# Nanobody edits at the surface of an OmpA-like domain

The target is an OmpA-like domain-containing protein from an Ignavibacteriota bacterium: MYVVGHTDMTGGFEYNVGLSLKRAHAVVKALVNEYDIVAERLAGKGAGPLCPVGSNKNENGRKLNRRVELVEM

The starting binder is a nanobody (VHH) of 122 residues: QVQLAESGGGLVQAGGSLRLSCAASGRTDSIAFVGWFRQAPGKERDFVAGILLSSDRTYYADSVKGRFTITRDNYKNTLYLQMDSLKPEDTAVYYCKGLLLSDDSPDVSFVWGQGTLVTVSS

Predicted complex (target, then binder):
């Protein structure tokens, strides 16, 4: 199972790919350490800004893009 | 900023049911995960149940599986914990805890609600 991080398009592409991966890792770590989620194979991935669900042209859409998603393998 | 507010606690007889609410306000789009915790007198806070909001994937502690169910109302930004077949050992203050994403860093933060007391009498 993947936890996939996403960003909006603010800033550089390479920065956002890195940010999205680190975001996914931080969420996985929190689920295990702070919420006592029992070990399930969770792998963090980063999609950067490439999968928008809202418009990057306004703050409301950018808020929707700054997210994590759970994806089955 | 995000605030969480629990409600729905009270006194109930063993075998009864109760539904707790966790209402979110503020930057609710930044919430990635919400978990319910409970703290019985003299004990640490224990994880009860949680939900990943992007997928509605739910997680339950073994002690509550089959008895407790998470649902949510996205229109009201409210998460519910339906508690059925209650036992005296379910007596605790119940809290919700939100996992928050940052806008421009990989850091996460957390927010707790104020808690709601559930008392299950025998």

The site spans helical target residues, including R23, A30, E34 and Y35, strand residues R67 to L70, and nearby loops. The nanobody meets it with all three CDRs and the framework residues F37 and F47. Numbering is sequential along each chain and follows no antibody scheme.

All structures and effects described here are computed predictions, with no binding measurements behind them. Each step applies edits to the binder and compares the result with the working design, the best one up to that point.

## Around target Y35, L70 and R66

Step 1 makes G98V in CDR3, where the glycine only grazes target Y35. Binding is predicted to stay about the same, and the edit is not kept. The valine also just brushes Y35, so the added side chain appears to find little to pack against.

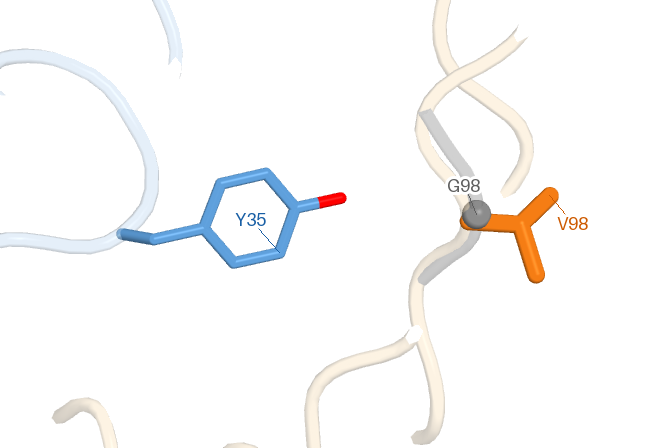
Binder edit G98V beside target Y35, with the old side chain in gray, the new one in orange and target residues in blue. The close-ups each come from a single predicted structure, whose polar contacts are dashed; only those that persist from model to model count as bonds in the text.

Step 2 combines L52M/D103N. In CDR2, L52 rests against target L70, and in CDR3, D103 forms a salt bridge with target R66 while lying near the like-charged target E59. The pair leaves predicted binding essentially unchanged and is set aside. M52 keeps the L70 contact, and N103 hydrogen-bonds to R66. Losing the salt bridge may be offset by relief of the repulsion from E59.

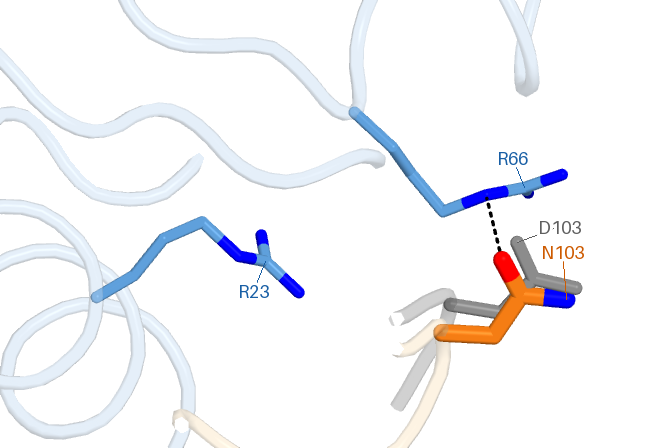
Binder edit D103N with target R23 and R66.

## CDR3 and the polar patch near target Y15

Step 3 introduces L99A/D104Y, both in CDR3. L99 packs against target V27, A30 and Y35 and makes a backbone hydrogen bond to Y35, while D104 makes only a backbone hydrogen bond to target Y15. Together the edits are predicted to boost binding, and both enter the working design.

Y104 keeps the Y15 bond and adds packing and hydrogen bonds with target D8, T10 and R66. A99 retains only the Y35 contacts, while binder V108 now reaches target V27. The tyrosine, with a broad ring and a polar tip, is the likelier source of the gain, though this step cannot separate the edits.

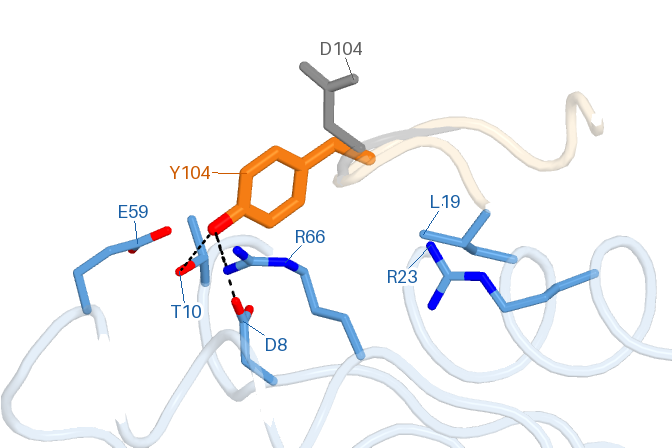
Binder edit D104Y with target D8, T10, L19, R23, E59 and R66.

Step 4 tests R57H/Y104L. R57 in CDR2 lies against target M1 and L70, and Y104 holds the contacts just described. The combination is predicted to diminish binding sharply and is dropped. H57 preserves the arginine's packing, but L104 keeps only the backbone bond to Y15, and binder D103 loses a backbone hydrogen bond to target R23. The contact changes point toward position 104, without clearing R57H.

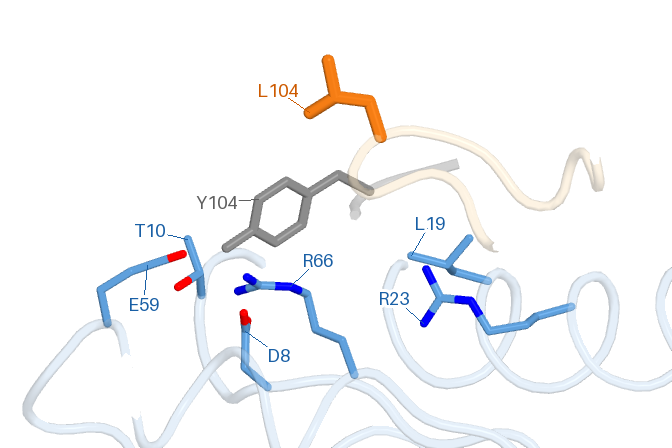
Binder edit Y104L with target D8, T10, L19, R23, E59 and R66.

In step 5, S102I/Y104E replaces a CDR3 serine whose backbone hydrogen-bonds to target R23, along with the tyrosine that reaches target D8, T10 and R66. Predicted binding is greatly diminished, so neither edit stays. The complex has no reliable modelled arrangement, which leaves no contacts to interpret and the cause unresolved.

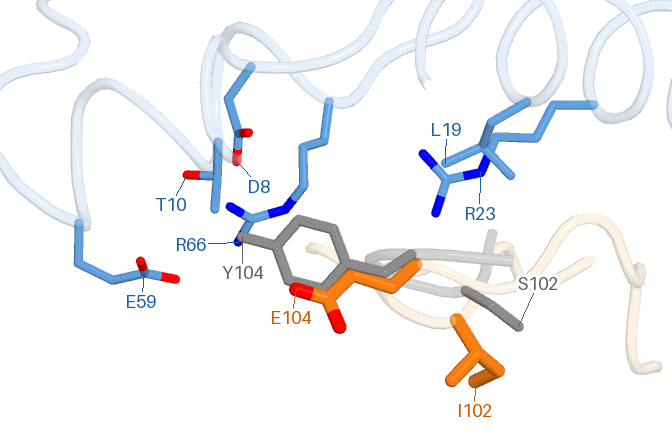
Binder edits Y104E and S102I with target D8, T10, L19, R23, E59 and R66.

## CDR1 and the helical face

Step 6 makes F33W/F110T. F33 in CDR1 packs against target L31, Y35 and I37, and F110 in CDR3 against target A30, E34 and Y35. This variant is predicted to diminish binding severely and is discarded. The nanobody adopts a different pose, with W33 against target L50 and C51, hydrogen-bonded to the L50 backbone, and T110 against target F13. Enlarging one ring while removing the other plausibly spoils the fit around Y35, although either edit could be responsible.

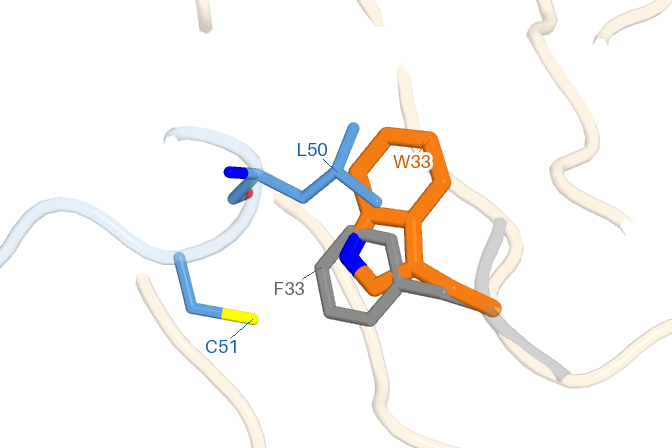
Binder edit F33W with target L50 and C51, the old binder laid onto the new pose.

Step 7 is the single edit D29F in CDR1, where the aspartate packs against target K63. It is predicted to boost binding, and F29 joins the working design. The phenylalanine also lies against K63, and a ring may suit the lysine's hydrocarbon stretch better than a short acid does. Binder R27 no longer sits close to the like-charged target K63 and R66, which may also help. The gain comes despite binder R57 losing contact with target M1.

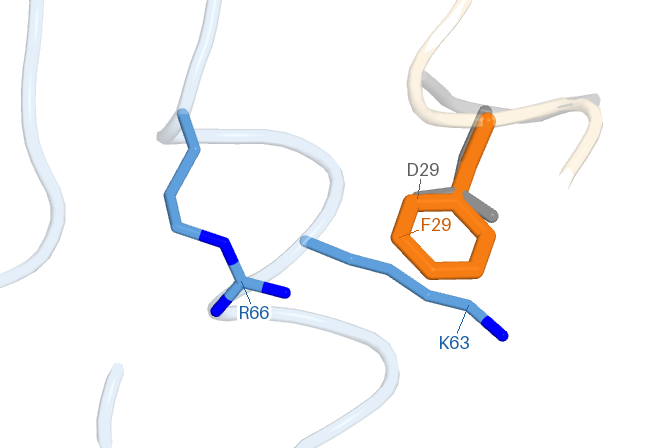
Binder edit D29F with target K63 and R66.

## CDR3 from target R23 to Y35, with the CDR2 edge

Step 8 pairs L101V/S105A in CDR3. L101 packs against target R23 and R67, whereas S105 only skims target Y15, L19 and R23. The edits are predicted to diminish binding heavily and are not retained. V101 makes only glancing contact with target R23, V27 and V68, A105 remains peripheral, and binder Y104 loses its hydrogen bond to target T10. New contacts from binder R57 to target E72 and from binder V108 to target V27 evidently do not compensate. Valine may be too short for the space that leucine fills.

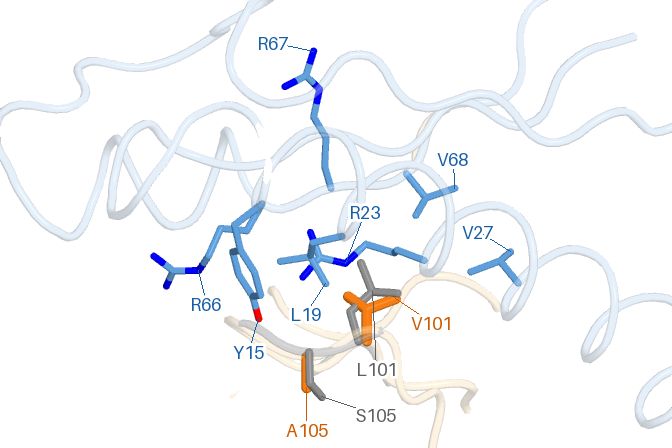
Binder edits L101V and S105A with target Y15, L19, R23, V27, R66, R67 and V68.

Step 9 tries S55M/L101V, changing a CDR2 serine at the fringe of target L70 and the leucine between target R23 and R67. The pair is predicted to diminish binding drastically, and the working design stands. No dependable pose emerges, so contacts cannot explain the result. L101V is shared with step 8, but has a second edit beside it in both.

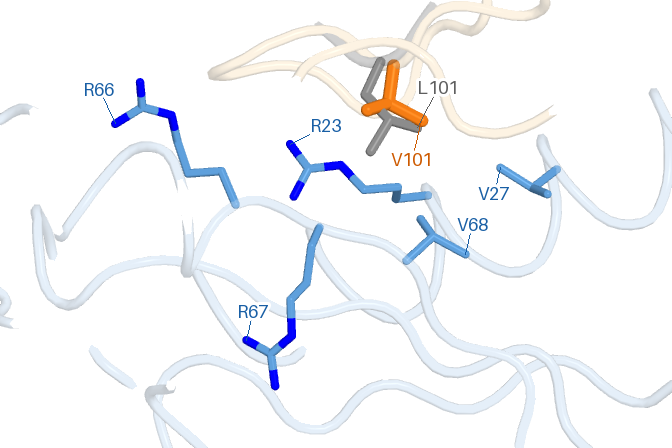
Binder edit L101V with target R23, V27, R66, R67 and V68.

Step 10 applies K97R/F110Y in CDR3. K97 forms a salt bridge with target E34, hydrogen-bonds to its backbone, and both packs against and bonds to target Y35. F110 covers target A30, E34 and Y35. Although both substitutions are conservative, they are predicted to diminish binding greatly and are rejected. The placement of the nanobody is again uncertain. The area around E34 and Y35 may have little room for a guanidinium group or an extra hydroxyl, but that remains conjecture.

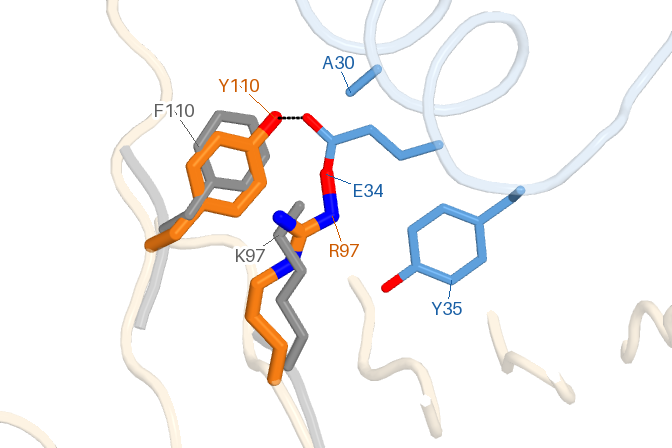
Binder edits K97R and F110Y with target A30, E34 and Y35.

Step 11 makes Y104L alone, at the residue that packs and hydrogen-bonds with target D8, T10 and R66. The edit is predicted to diminish binding steeply, so the tyrosine stays. L104 keeps only the backbone bond to target Y15, and binder V108 picks up target V27. This loss could by itself account for step 4. Hydrophobic bulk appears insufficient here, since leucine has neither the reach of the ring nor a hydroxyl for the polar partners.

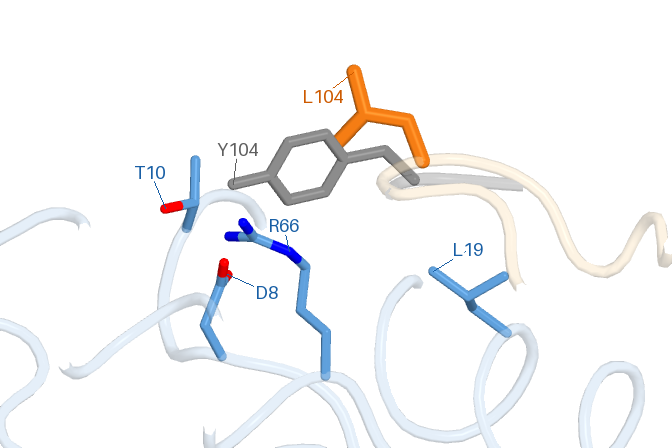
Binder edit Y104L with target D8, T10, L19 and R66.

Step 12 combines S55R/D103N. S55 sits at the edge of target L70, and D103 has a salt bridge to target R66 and a backbone bond to target R23. These edits are predicted to diminish binding and are not carried forward. R55 merely brushes target E69, L70 and V71. N103 keeps the R23 bond and trades the salt bridge for a hydrogen bond, while binder Y104 stops packing against R66. D103N was part of a neutral pair in step 2, so the cost may come from S55R, or the charge may matter more with tyrosine next door.

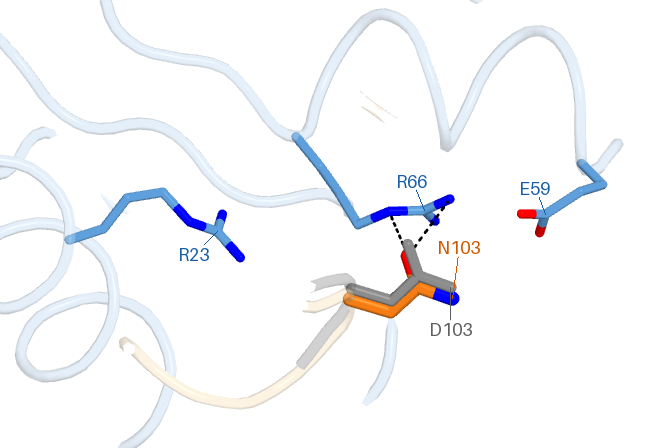
Binder edit D103N with target R23, E59 and R66.

## CDR2 on the target strands, with the CDR3 core

Step 13 makes L52M/A99L. L52 contacts target L70, and A99 packs against and backbone-bonds to target Y35. The pair is predicted to boost binding and becomes part of the working design, returning position 99 to its original leucine.

M52 reaches target V68 as well as L70, and L99 regains target A30. Binder L101 also gains V68, and binder R57 recovers target M1. Fuller nonpolar packing is the likely reason, but the credit cannot be divided. The result is consistent with L99A having been a passenger in step 3.

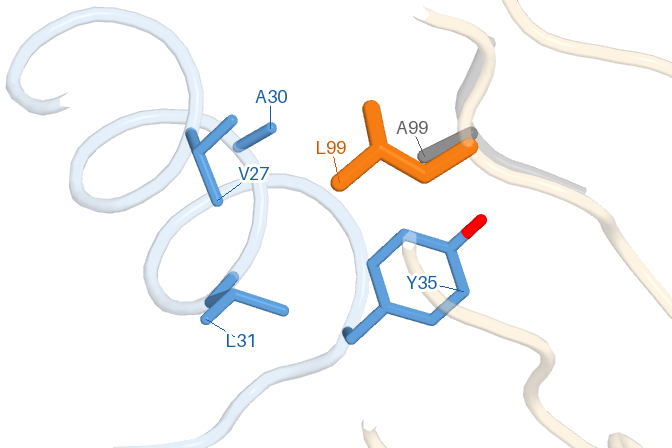
Binder edit A99L with target V27, A30, L31 and Y35.

Step 14 tests Y59W/D103Y. Y59 in CDR2 packs against target I37 and E40 and hydrogen-bonds to E40, while D103 pairs with target R66 and backbone-bonds to target R23. Predicted binding is much diminished, and both edits are abandoned. W59 touches target I37 and L70 but loses E40, and Y103 keeps only packing against R66. Binder M52, R57 and Y104 also lose contacts with target V68, M1 and D8, respectively, though R57 gains a salt bridge to target E72. Larger rings seem a poor exchange for the polar bonds they displace.

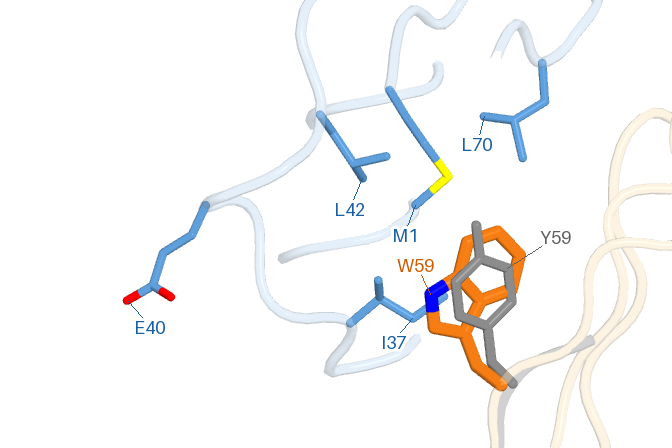
Binder edit Y59W with target M1, I37, E40, L42 and L70.

Step 15 introduces M52F/Y104D, replacing the methionine on target V68 and L70 and the tyrosine on target D8, T10 and R66. The variant is predicted to diminish binding and is not adopted. F52 spreads across target V3, V27, L31, V68, E69 and L70, and binder S54 gains a hydrogen bond to the L70 backbone. D104, however, scarcely reaches target Y15. Losing the tyrosine probably outweighs the wider packing, and the effect of F52 alone is unknown.

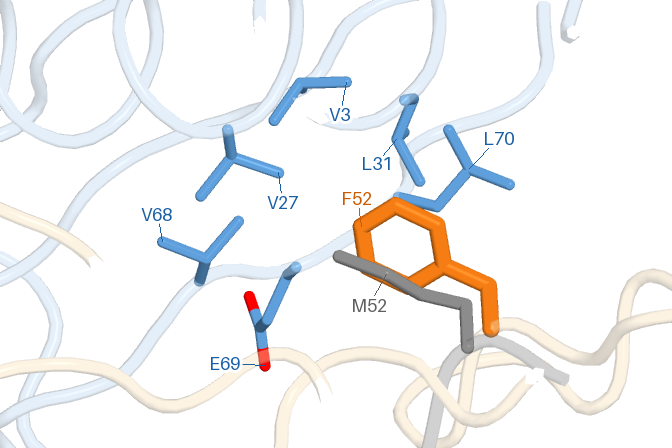
Binder edit M52F with target V3, V27, L31, V68, E69 and L70.

In step 16, Y59K/Y104N changes both the tyrosine on target I37 and E40 and the one on target D8, T10 and R66. It is predicted to diminish binding by a wide margin, leaving the working design as it was. K59 touches only I37 and forms no salt bridge with E40 despite its charge. Binder R57 switches from target E40 to E72, and binder M52 loses target V68. N104 keeps only the backbone bond to target Y15, suggesting that a short polar side chain cannot replace the tyrosine either.

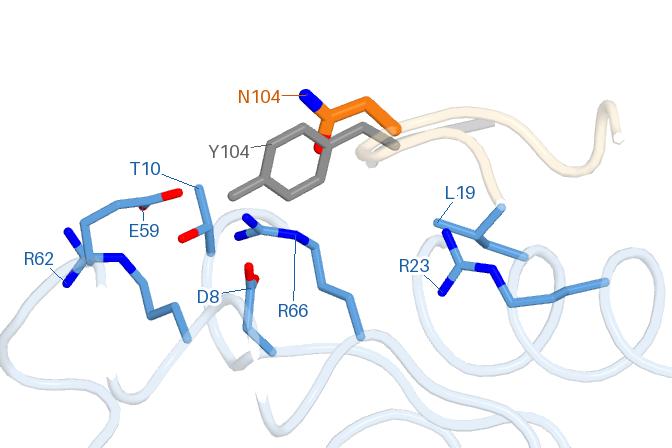
Binder edit Y104N with target D8, T10, L19, R23, E59, R62 and R66.

Step 17 makes L101V alone, where the leucine now packs against target R23, R67 and V68. The edit is predicted to diminish binding, and leucine is retained. V101 only grazes its neighbours, and binder Y104 loses its bond to target T10, as in step 8. Binder S54 and L99 gain contacts with target L70 and L31, apparently too little to make up the loss. The shorter side chain probably underfills the site and unsettles the loop, which would also help explain steps 8 and 9.

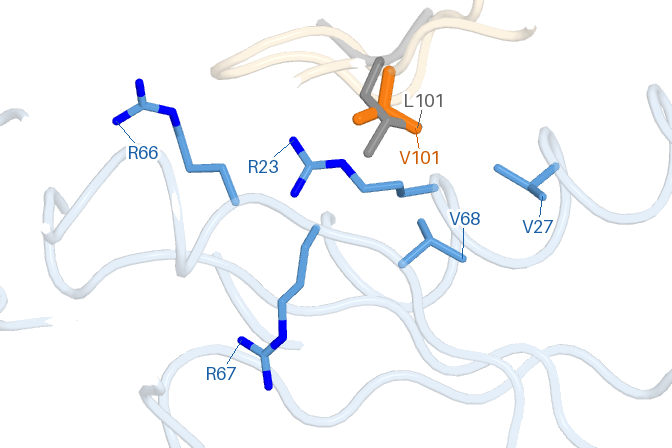
Binder edit L101V with target R23, V27, R66, R67 and V68.

## The resulting interface

The best design overall is the one from step 13, which differs from the start by D29F/L52M/D104Y: QVQLAESGGGLVQAGGSLRLSCAASGRTFSIAFVGWFRQAPGKERDFVAGIMLSSDRTYYADSVKGRFTITRDNYKNTLYLQMDSLKPEDTAVYYCKGLLLSDYSPDVSFVWGQGTLVTVSS

Its interface is modelled with confidence, and it is predicted to bind much more strongly than the starting nanobody.

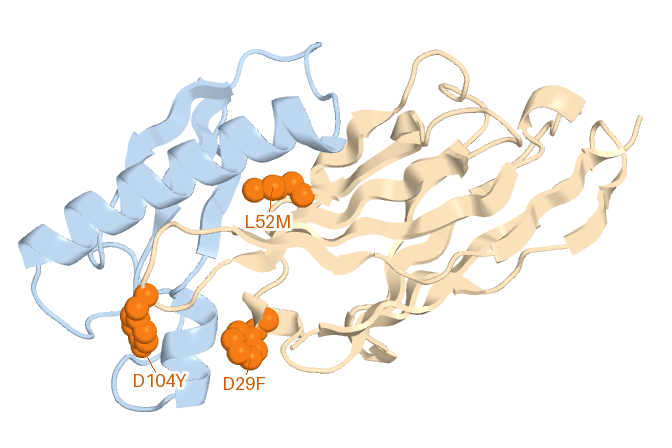
The whole final complex, with the target in pale blue, the binder in pale orange and the side chains that differ from the start as orange spheres.

The predictions favor a binder whose CDR3 carries tyrosine at 104, reaching target D8, T10 and R66 with both packing and hydrogen bonds, and leucine at 101, filling the space by target R23, R67 and V68. They also favor phenylalanine over aspartate at 29, against target K63. Single edits support each of these preferences.

The evidence elsewhere comes from paired edits. It favors keeping binder F33, K97, L99 and F110 around target Y35, with the lysine paired to target E34. It also supports methionine at 52 on target V68 and L70, tyrosine at 59 bonded to target E40, and aspartate at 103 opposite target R66.

The changes to avoid, by these predictions, are shortening position 101, replacing Y104 with an aliphatic or smaller polar residue, and altering several side chains around target Y35 at once. Extra bulk at the marginal binder positions 55 and 98 brings no predicted benefit in the variants tried.